# Recognizing a tyrosine- and aspartate-rich surface on a DUF5640 protein

A surface that mixes tyrosines, aspartates and small hydrophobic side chains makes competing demands on a binder. Aromatic rings and aliphatic groups offer area to cover, while nearby hydroxyls and carboxylates are costly to take out of water without hydrogen-bonding partners. The strands and loops of a DUF5640 domain-containing protein from Maribellus pose this problem, here to a helical minibinder of 72 residues.

Target sequence: MKKIFISLFFVVITFCGFSQNTSKQILGKWSYSVDAGGTILTGVFHFYEKDGQLAGEILSDDGYKIPFTKLEQKEANQFYFEAKTDYDLYKITLNFEREKFSGSSYEGDAPITGKRKE

Starting binder sequence: QPPPPSPAAEAHDLAFAIARNTRRLKKAGGGNVEYYREVLRRASSVRGLREAYERARRDLEAAEEERRRRQQ

Predicted complex (target, then binder):
């Protein structure tokens, strides 16, 4: 009984705290590199606020944008997002630390690294 | 309605899709994994990547169908 109550209470507090405090740390543009098994792919993740909510997109150098269709904070510094292209559905988990991140796509299949842009 | 991707953005998206489908093909027991890795290492044209993408999709679909049939 106490364990269930404490667990539910902790989950509520953690969710609210993550949304308010750590989501502001990732706002802005971040250059990424991903090892695609035969080449290195690069681009930019852009995190921003829309109507008070965290949102994001993938930016190409030529201005093409792929908006995230799902964006979730999993831990204090860990975010999961999805983005759909004509060819695939990106599923990406990033762990942020100061001006860098590391992570992977598809449950660890393709390592992704990055840093804050400029 | 989003605009269509530029050639460079399309090539990026194709390369990612080929790489993902190649990993799935390997898991399904299909061949040609080294061919697709070499295509990704060399290929820079959108046309070449589109051709490899379509081939990788077909190979993967065939391998996954064979696996499902063997499980029945």
């Amino acid at each position: 009984m106490k364990k269930i109550f404490i667990s539910l209470f902790f989950v509520v507090i953690t969710f609210c705290g993550f949304s308010q405090n750590t989501s502001k740390q990732i706002l802005g543009k971040w250059s990424y590199s991903v090892d695609a098994g035969g080449t290195i792919l690069t681009g930019v993740f852009h995190f921003y606020e829309k109507d008070g909510q965290l949102a994001g997109e993938i930016l190409s150098d030529d201005g093409y944008k792929i908006p995230f269709t799902k964006l979730e904070q999993k831990e204090a510094n860990q975010f999961y997002f999805e983005a759909k292209t004509d060819y695939d559905l990106y599923k990406i988990t990033l762990n942020f630390e100061r001006e860098k991140f590391s992570g992977s796509s598809y449950e660890g299949d393709a390592p992704i690294t990055g840093k804050r842009k400029e | 309605q989003p605009p269509p991707p530029s050639p460079a953005a399309e090539a990026h998206d194709l390369a990612f899709a080929i790489a993902r489908n190649t990993r799935r093909l390997k898991k399904a027991g299909g061949g040609n994994v080294e061919y697709y890795r070499e295509v990704l290492r060399r290929a820079s044209s959108v046309r070449g990547l589109r051709e490899a993408y379509e081939r990788a999709r077909r190979d993967l679909e065939a391998a996954e169908e064979e696996r499902r049939r063997r499980q029945q």

The structures and the changes in binding described here are all computed predictions, and none has been measured.

At the start, the binder's N-terminal loop lies against target D62 and Y64. Its first helix runs past target Y32, V34, L41, Y87 and Y90 toward D88, and Y53 in its third helix also meets target Y87. Each trial modifies the current lead, the best design so far, and is compared with it. Substitutions always refer to the binder.

## The first helix and the tyrosines beside it

Trial 1 substitutes R to Y at both positions 20 and 23, and is expected to hurt binding. Binder R20 forms a salt bridge with target D88, and R23 hydrogen-bonds to the backbone of target D35. The tyrosines lose both interactions, resting instead against target D88, Y90 and Y106 from position 20 and D109 from position 23. A new hydrogen bond from the backbone of binder A17 to target Y90 apparently does not compensate for removing positive charge near the aspartates.

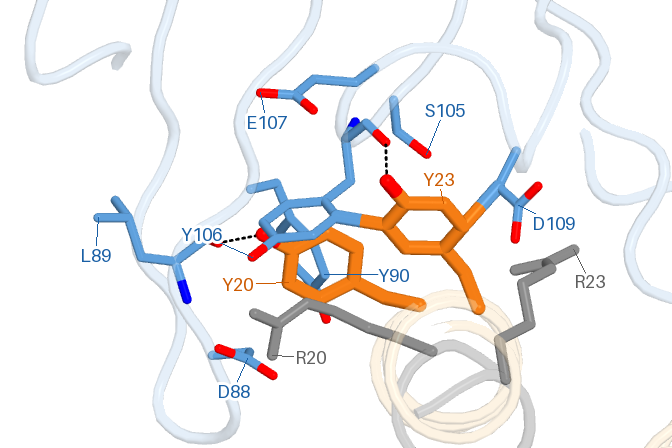
R to Y at positions 20 and 23 near target D88, Y90, Y106 and D109, with old side chains in gray, new ones in orange and target residues in blue. The close-ups each come from a single predicted structure, whose polar contacts are dashed; the description keeps to bonds found in a majority of the models.

Trial 2 combines D to I at position 13, L to K at position 14 and R to K at position 20. Together they are expected to hurt a great deal. In the current lead, D13 hydrogen-bonds to target Y90, L14 lies against target Y87 and R20 pairs with target D88. The variant cannot be placed reliably on the target, so its contacts offer no explanation.

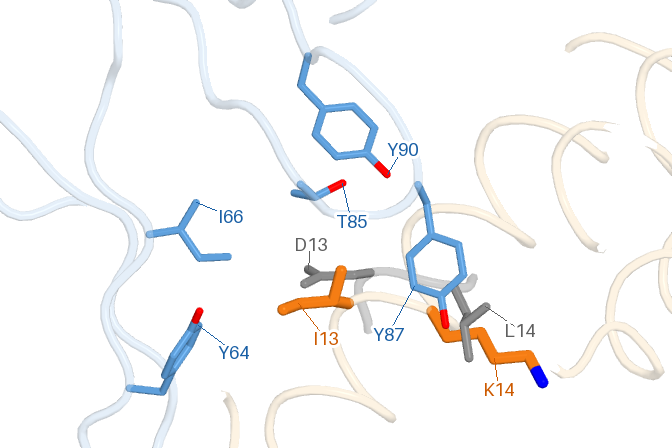
D to I at position 13 and L to K at position 14, with target Y64, I66, T85, Y87 and Y90.

In trial 3, P to A at position 4 and A to P at position 17 are expected to hurt. Position 4 only grazes target Y64 either way. Binder A17 sits against target Y87, whereas the proline meets D88, and binder F16 loses contact with target L41. Proline lacks the amide hydrogen a helix needs, so local distortion is a plausible cause.

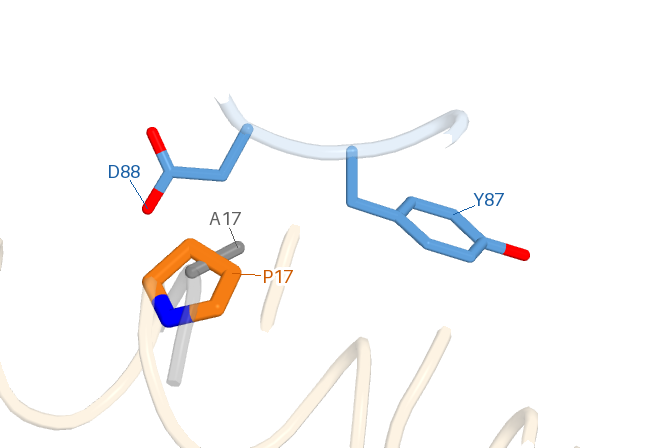
A to P at position 17, beside target Y87 and D88.

Trial 4 pairs D to L at position 13 with L to M at position 14, which is also expected to hurt. The methionine keeps the contact with target Y87. L13 reaches target I66, T85 and Y87, and its backbone bonds to target Y90, but the polar side chain is gone. Broader hydrophobic contact does not seem to be enough here.

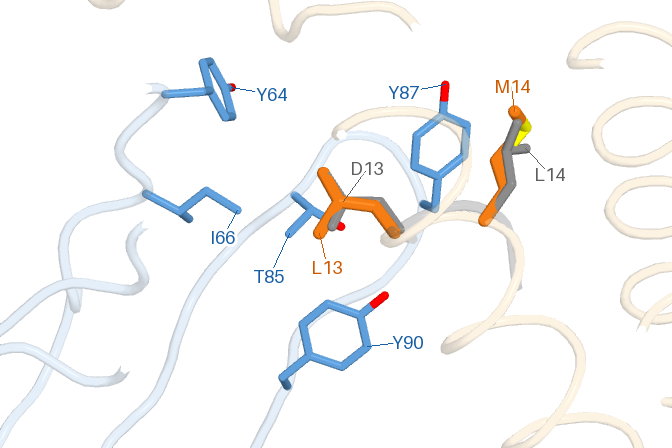
D to L at position 13 and L to M at position 14, with target I66, T85, Y87 and Y90.

Trial 5 makes a single substitution, H to F at position 12, and it is expected to hurt. The histidine hydrogen-bonds to target Y32 and touches L41. Phenylalanine touches both but cannot form that bond, and binder F16 again loses target L41. The position probably needs the polar atoms of the imidazole ring.

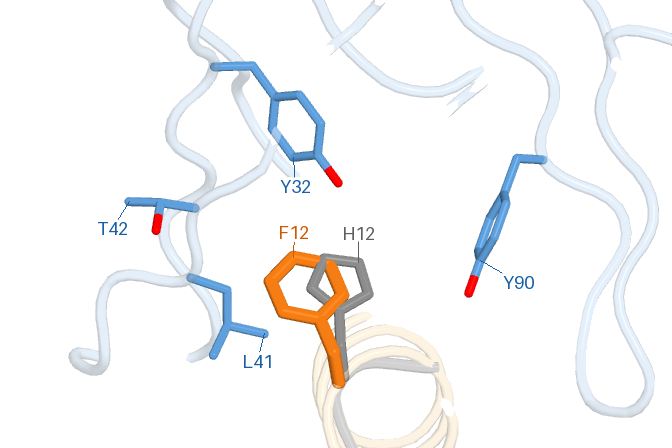
H to F at position 12, near target Y32, L41, T42 and Y90.

Trial 6 brings together D to N at position 13, N to F at position 21 and R to K at position 50. The combination is expected to help, and it becomes the current lead. N13 stays against target T85 but loses the hydrogen bond to target Y90. F21 brushes target Y87 and D88, where asparagine had no lasting contact, and position 50 remains marginal to target Y87. These contacts explain little, although shedding a negative charge near an acidic surface may contribute.

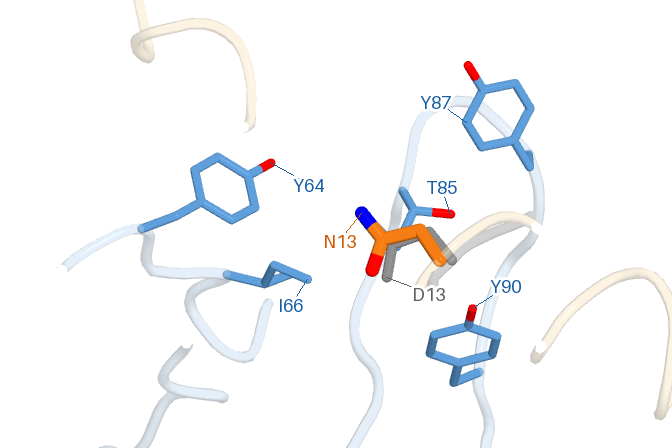
D to N at position 13, with target I66, T85, Y87 and Y90.

## The N-terminal loop and the L41 patch

Trial 7 introduces S to N at position 6, E to W at position 10 and F to M at position 16, with essentially no expected effect. N6 preserves the hydrogen bond to target D62. W10 gives up the glutamate's bond to target Y87 and scarcely reaches the ring. M16 still covers target V34 and L41 but leaves Y90, while binder H12 gains a bond to the backbone of target T42. Gains and losses may cancel, and the current lead stands.

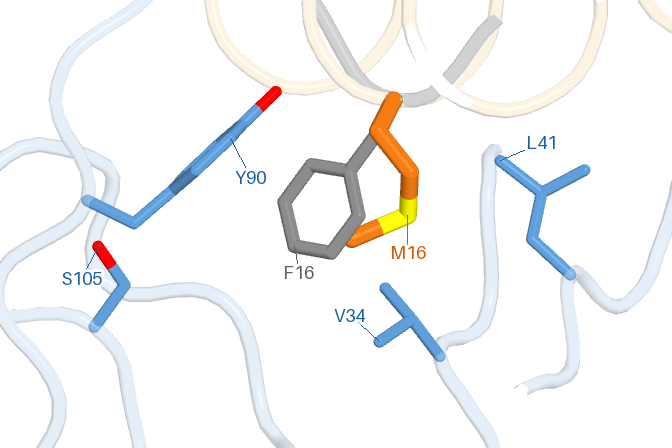
F to M at position 16, with target V34, L41 and Y90.

In trial 8, P to W at position 5 and L to V at position 40 are expected to hurt. Binder P5 rests on target Y64, but the much larger tryptophan finds no stable contact. In the second helix, the shorter valine meets target T39 instead of A36. Either the lost proline contact or this shift could be responsible.

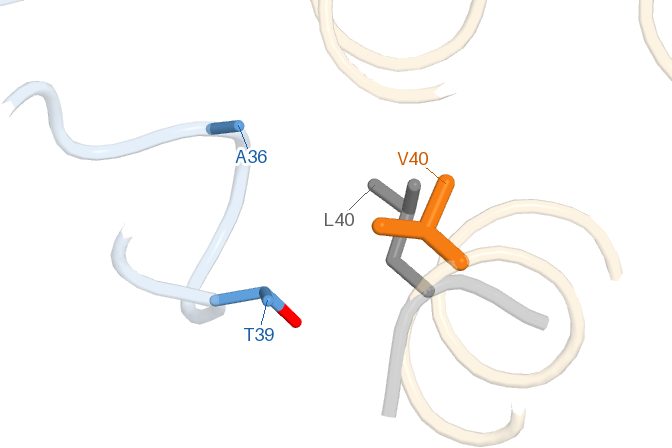
L to V at position 40, near target A36 and T39.

Trial 9, F to Q at position 16 alone, is expected to help and supplies the new current lead. Glutamine keeps the contacts with target L41 and Y90 and gives up V34. Binder H12 leaves target L41 and bonds to the backbone of T42, and the backbone of binder A17 bonds to target Y90. A slim, neutral, polar side chain may let the helix settle into better hydrogen-bonding geometry, even beside hydrophobic residues.

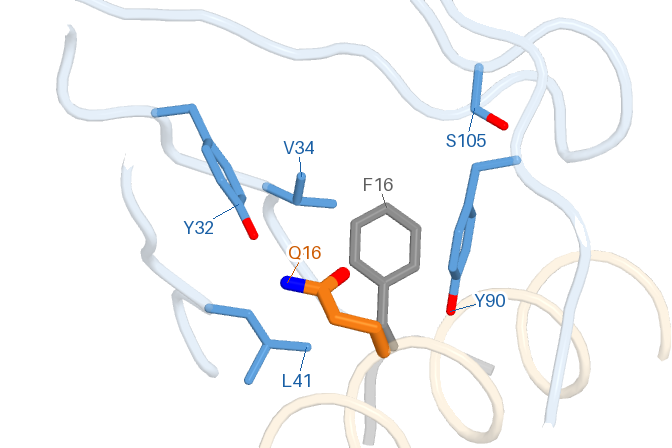
F to Q at position 16, among target Y32, V34, L41 and Y90.

## Around D88 and along the rim

Trial 10 couples P to Q at position 2 with R to S at position 20. The pair is expected to help and is carried forward. Where proline had no steady partner, Q2 lies on target Y64 and bonds to the backbone of K65, and binder S6 engages target D62 more closely. S20 replaces the salt bridge to target D88 with a hydrogen bond, while binder R24 takes over the charge pairing. Binder Q16 no longer rests against target Y90. The gain could come from the anchored loop, the rearrangement at D88, or both.

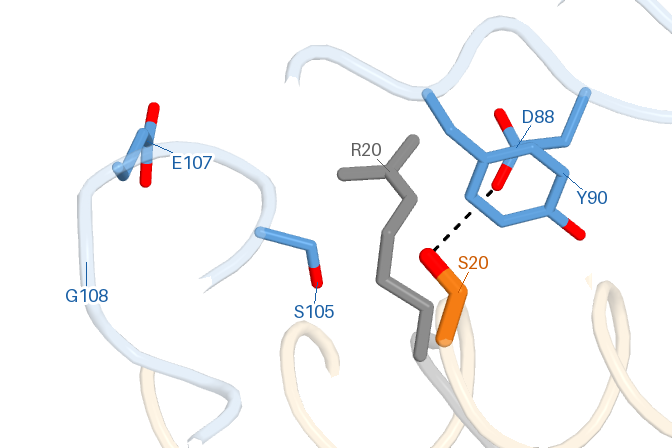
R to S at position 20, near target D88 and Y90.

Trial 11 reverses an earlier substitution with F to N at position 21, and is expected to hurt. Phenylalanine now lies against target D88, which asparagine hardly reaches. Because the substitution is isolated, it shows that F21 contributes in this design, perhaps by covering the edge of the target loop or by stabilizing the helix.

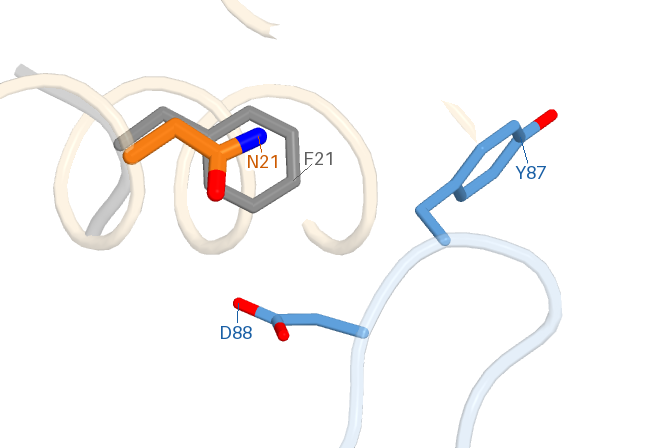
F to N at position 21, beside target Y87 and D88.

Trial 12 makes three substitutions: Q to W at position 2, P to Y at position 5 and Q to L at position 16. They are expected to hurt. Neither aromatic residue holds on to target Y64, the bond to the target K65 backbone disappears, and binder S6 loosens from target D62. L16 still touches target L41 but loses its backbone bond to Y90. As in trial 8, a large ring at position 5 accompanies a lost loop contact, though the effects cannot be separated.

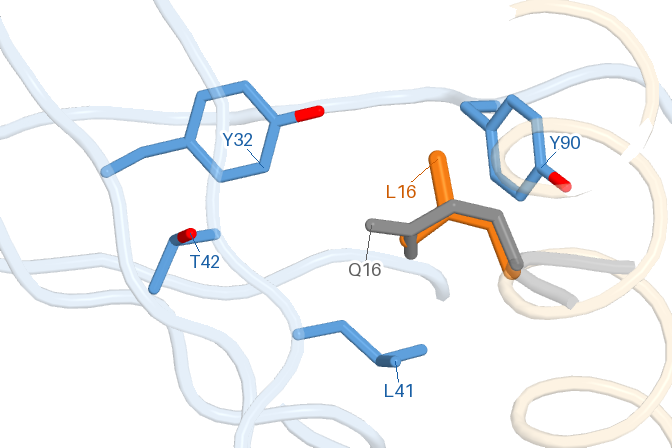
Q to L at position 16, with target Y32, L41, T42 and Y90.

In trial 13, F to H at position 21 is expected to make little difference, so phenylalanine stays. Histidine lies against target D88 just as phenylalanine does. Taken with the asparagine result, this suggests that a modest flat ring matters more than hydrophobicity.

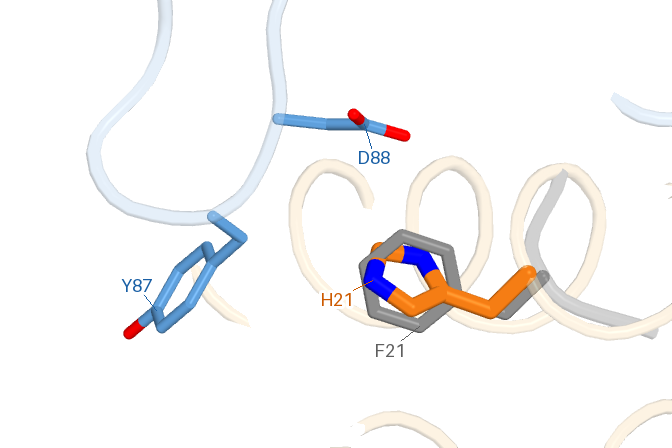
F to H at position 21, beside target Y87 and D88.

Trial 14 combines Q to E at position 16, F to W at position 21 and R to M at position 24, and is expected to hurt severely. E16 keeps target L41 and bonds to Y32 but loses the backbone bond to Y90. W21 hydrogen-bonds to target D88, while M24 abandons the salt bridge and has no steady contact. Adding a negative charge and removing a positive one probably suits this acidic site poorly, despite the new hydrogen bonds.

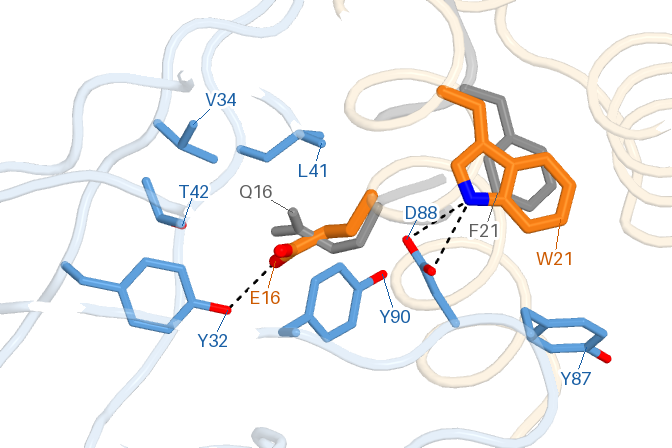
Q to E at position 16 and F to W at position 21, with target Y32, L41, Y87, D88 and Y90.

Trial 15, A to I at position 9 with R to E at position 37, is expected to leave binding about the same and is not kept. Isoleucine reaches target S60, D62 and Y64, which alanine touches lightly at most, but binder S6 loses its packing and backbone bond at target D62. The added bulk may simply trade one contact for another. Binder position 37 rests against target G37 with either charge.

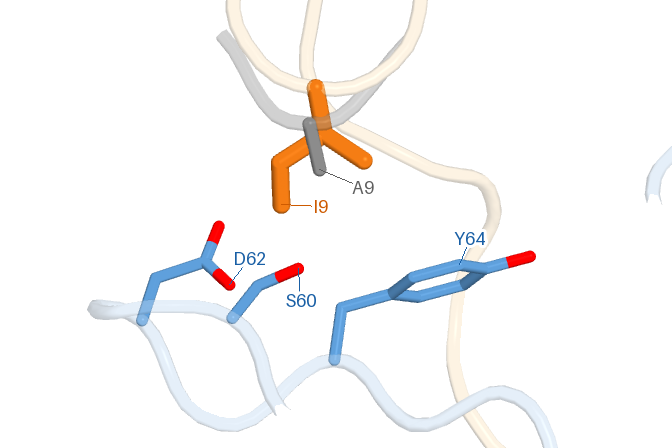
A to I at position 9, with target S60, D62 and Y64.

Trial 16 substitutes E to R at position 10, A to R at position 15 and R to Q at position 24. The set is expected to hurt greatly. R10 loses the hydrogen bond to target Y87, R15 presses against target L41, and Q24 no longer reaches target D88. Binder N13 and Q16 gain bonds to target Y90 as A17 loses its own. Net positive charge rises, so charge placement seems to matter more than the total. The lost R24 salt bridge, shared with trial 14, is a likely contributor, although it is never tested alone.

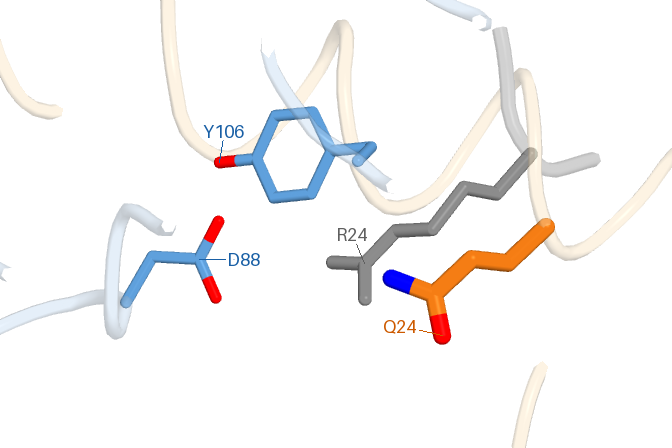
R to Q at position 24, near target D88 and Y106.

## What the site asks of a binder

The best design overall comes from trial 10. It carries Q2, N13, Q16, S20, F21 and K50, has a confidently modelled interface, and is predicted to bind far better than the starting design.

Final binder sequence: QQPPPSPAAEAHNLAQAIASFTRRLKKAGGGNVEYYREVLRRASSVRGLKEAYERARRDLEAAEEERRRRQQ

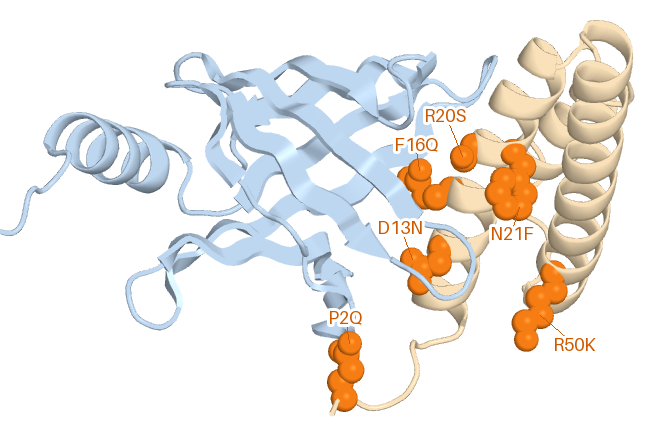
The final complex, with the target in pale blue, the binder in pale orange and side chains that differ from the start as orange spheres.

The predictions favor a first helix that meets this surface with well-placed polar groups. The clearest evidence, from single substitutions, supports histidine at position 12 for target Y32, glutamine over phenylalanine at position 16 beside target L41 and Y90, and a phenylalanine or histidine ring at position 21 against target D88.

Combined substitutions and the modelled contacts suggest the rest. Target D88 suits a small hydrogen-bonding residue at position 20 backed by arginine at position 24, while binder R23 and K27 engage the target D35 backbone and D109. Binder E10, N13, L14, A17 and Y53 surround target Y87. In the loop, binder Q2, P5 and S6 hold target D62, Y64 and the K65 backbone.

The predictions argue against large aromatics at positions 2 and 5, proline within the first helix, hydrophobic replacements at positions 12 and 13, an acid at position 16, and leaving target D88 without a positively charged partner.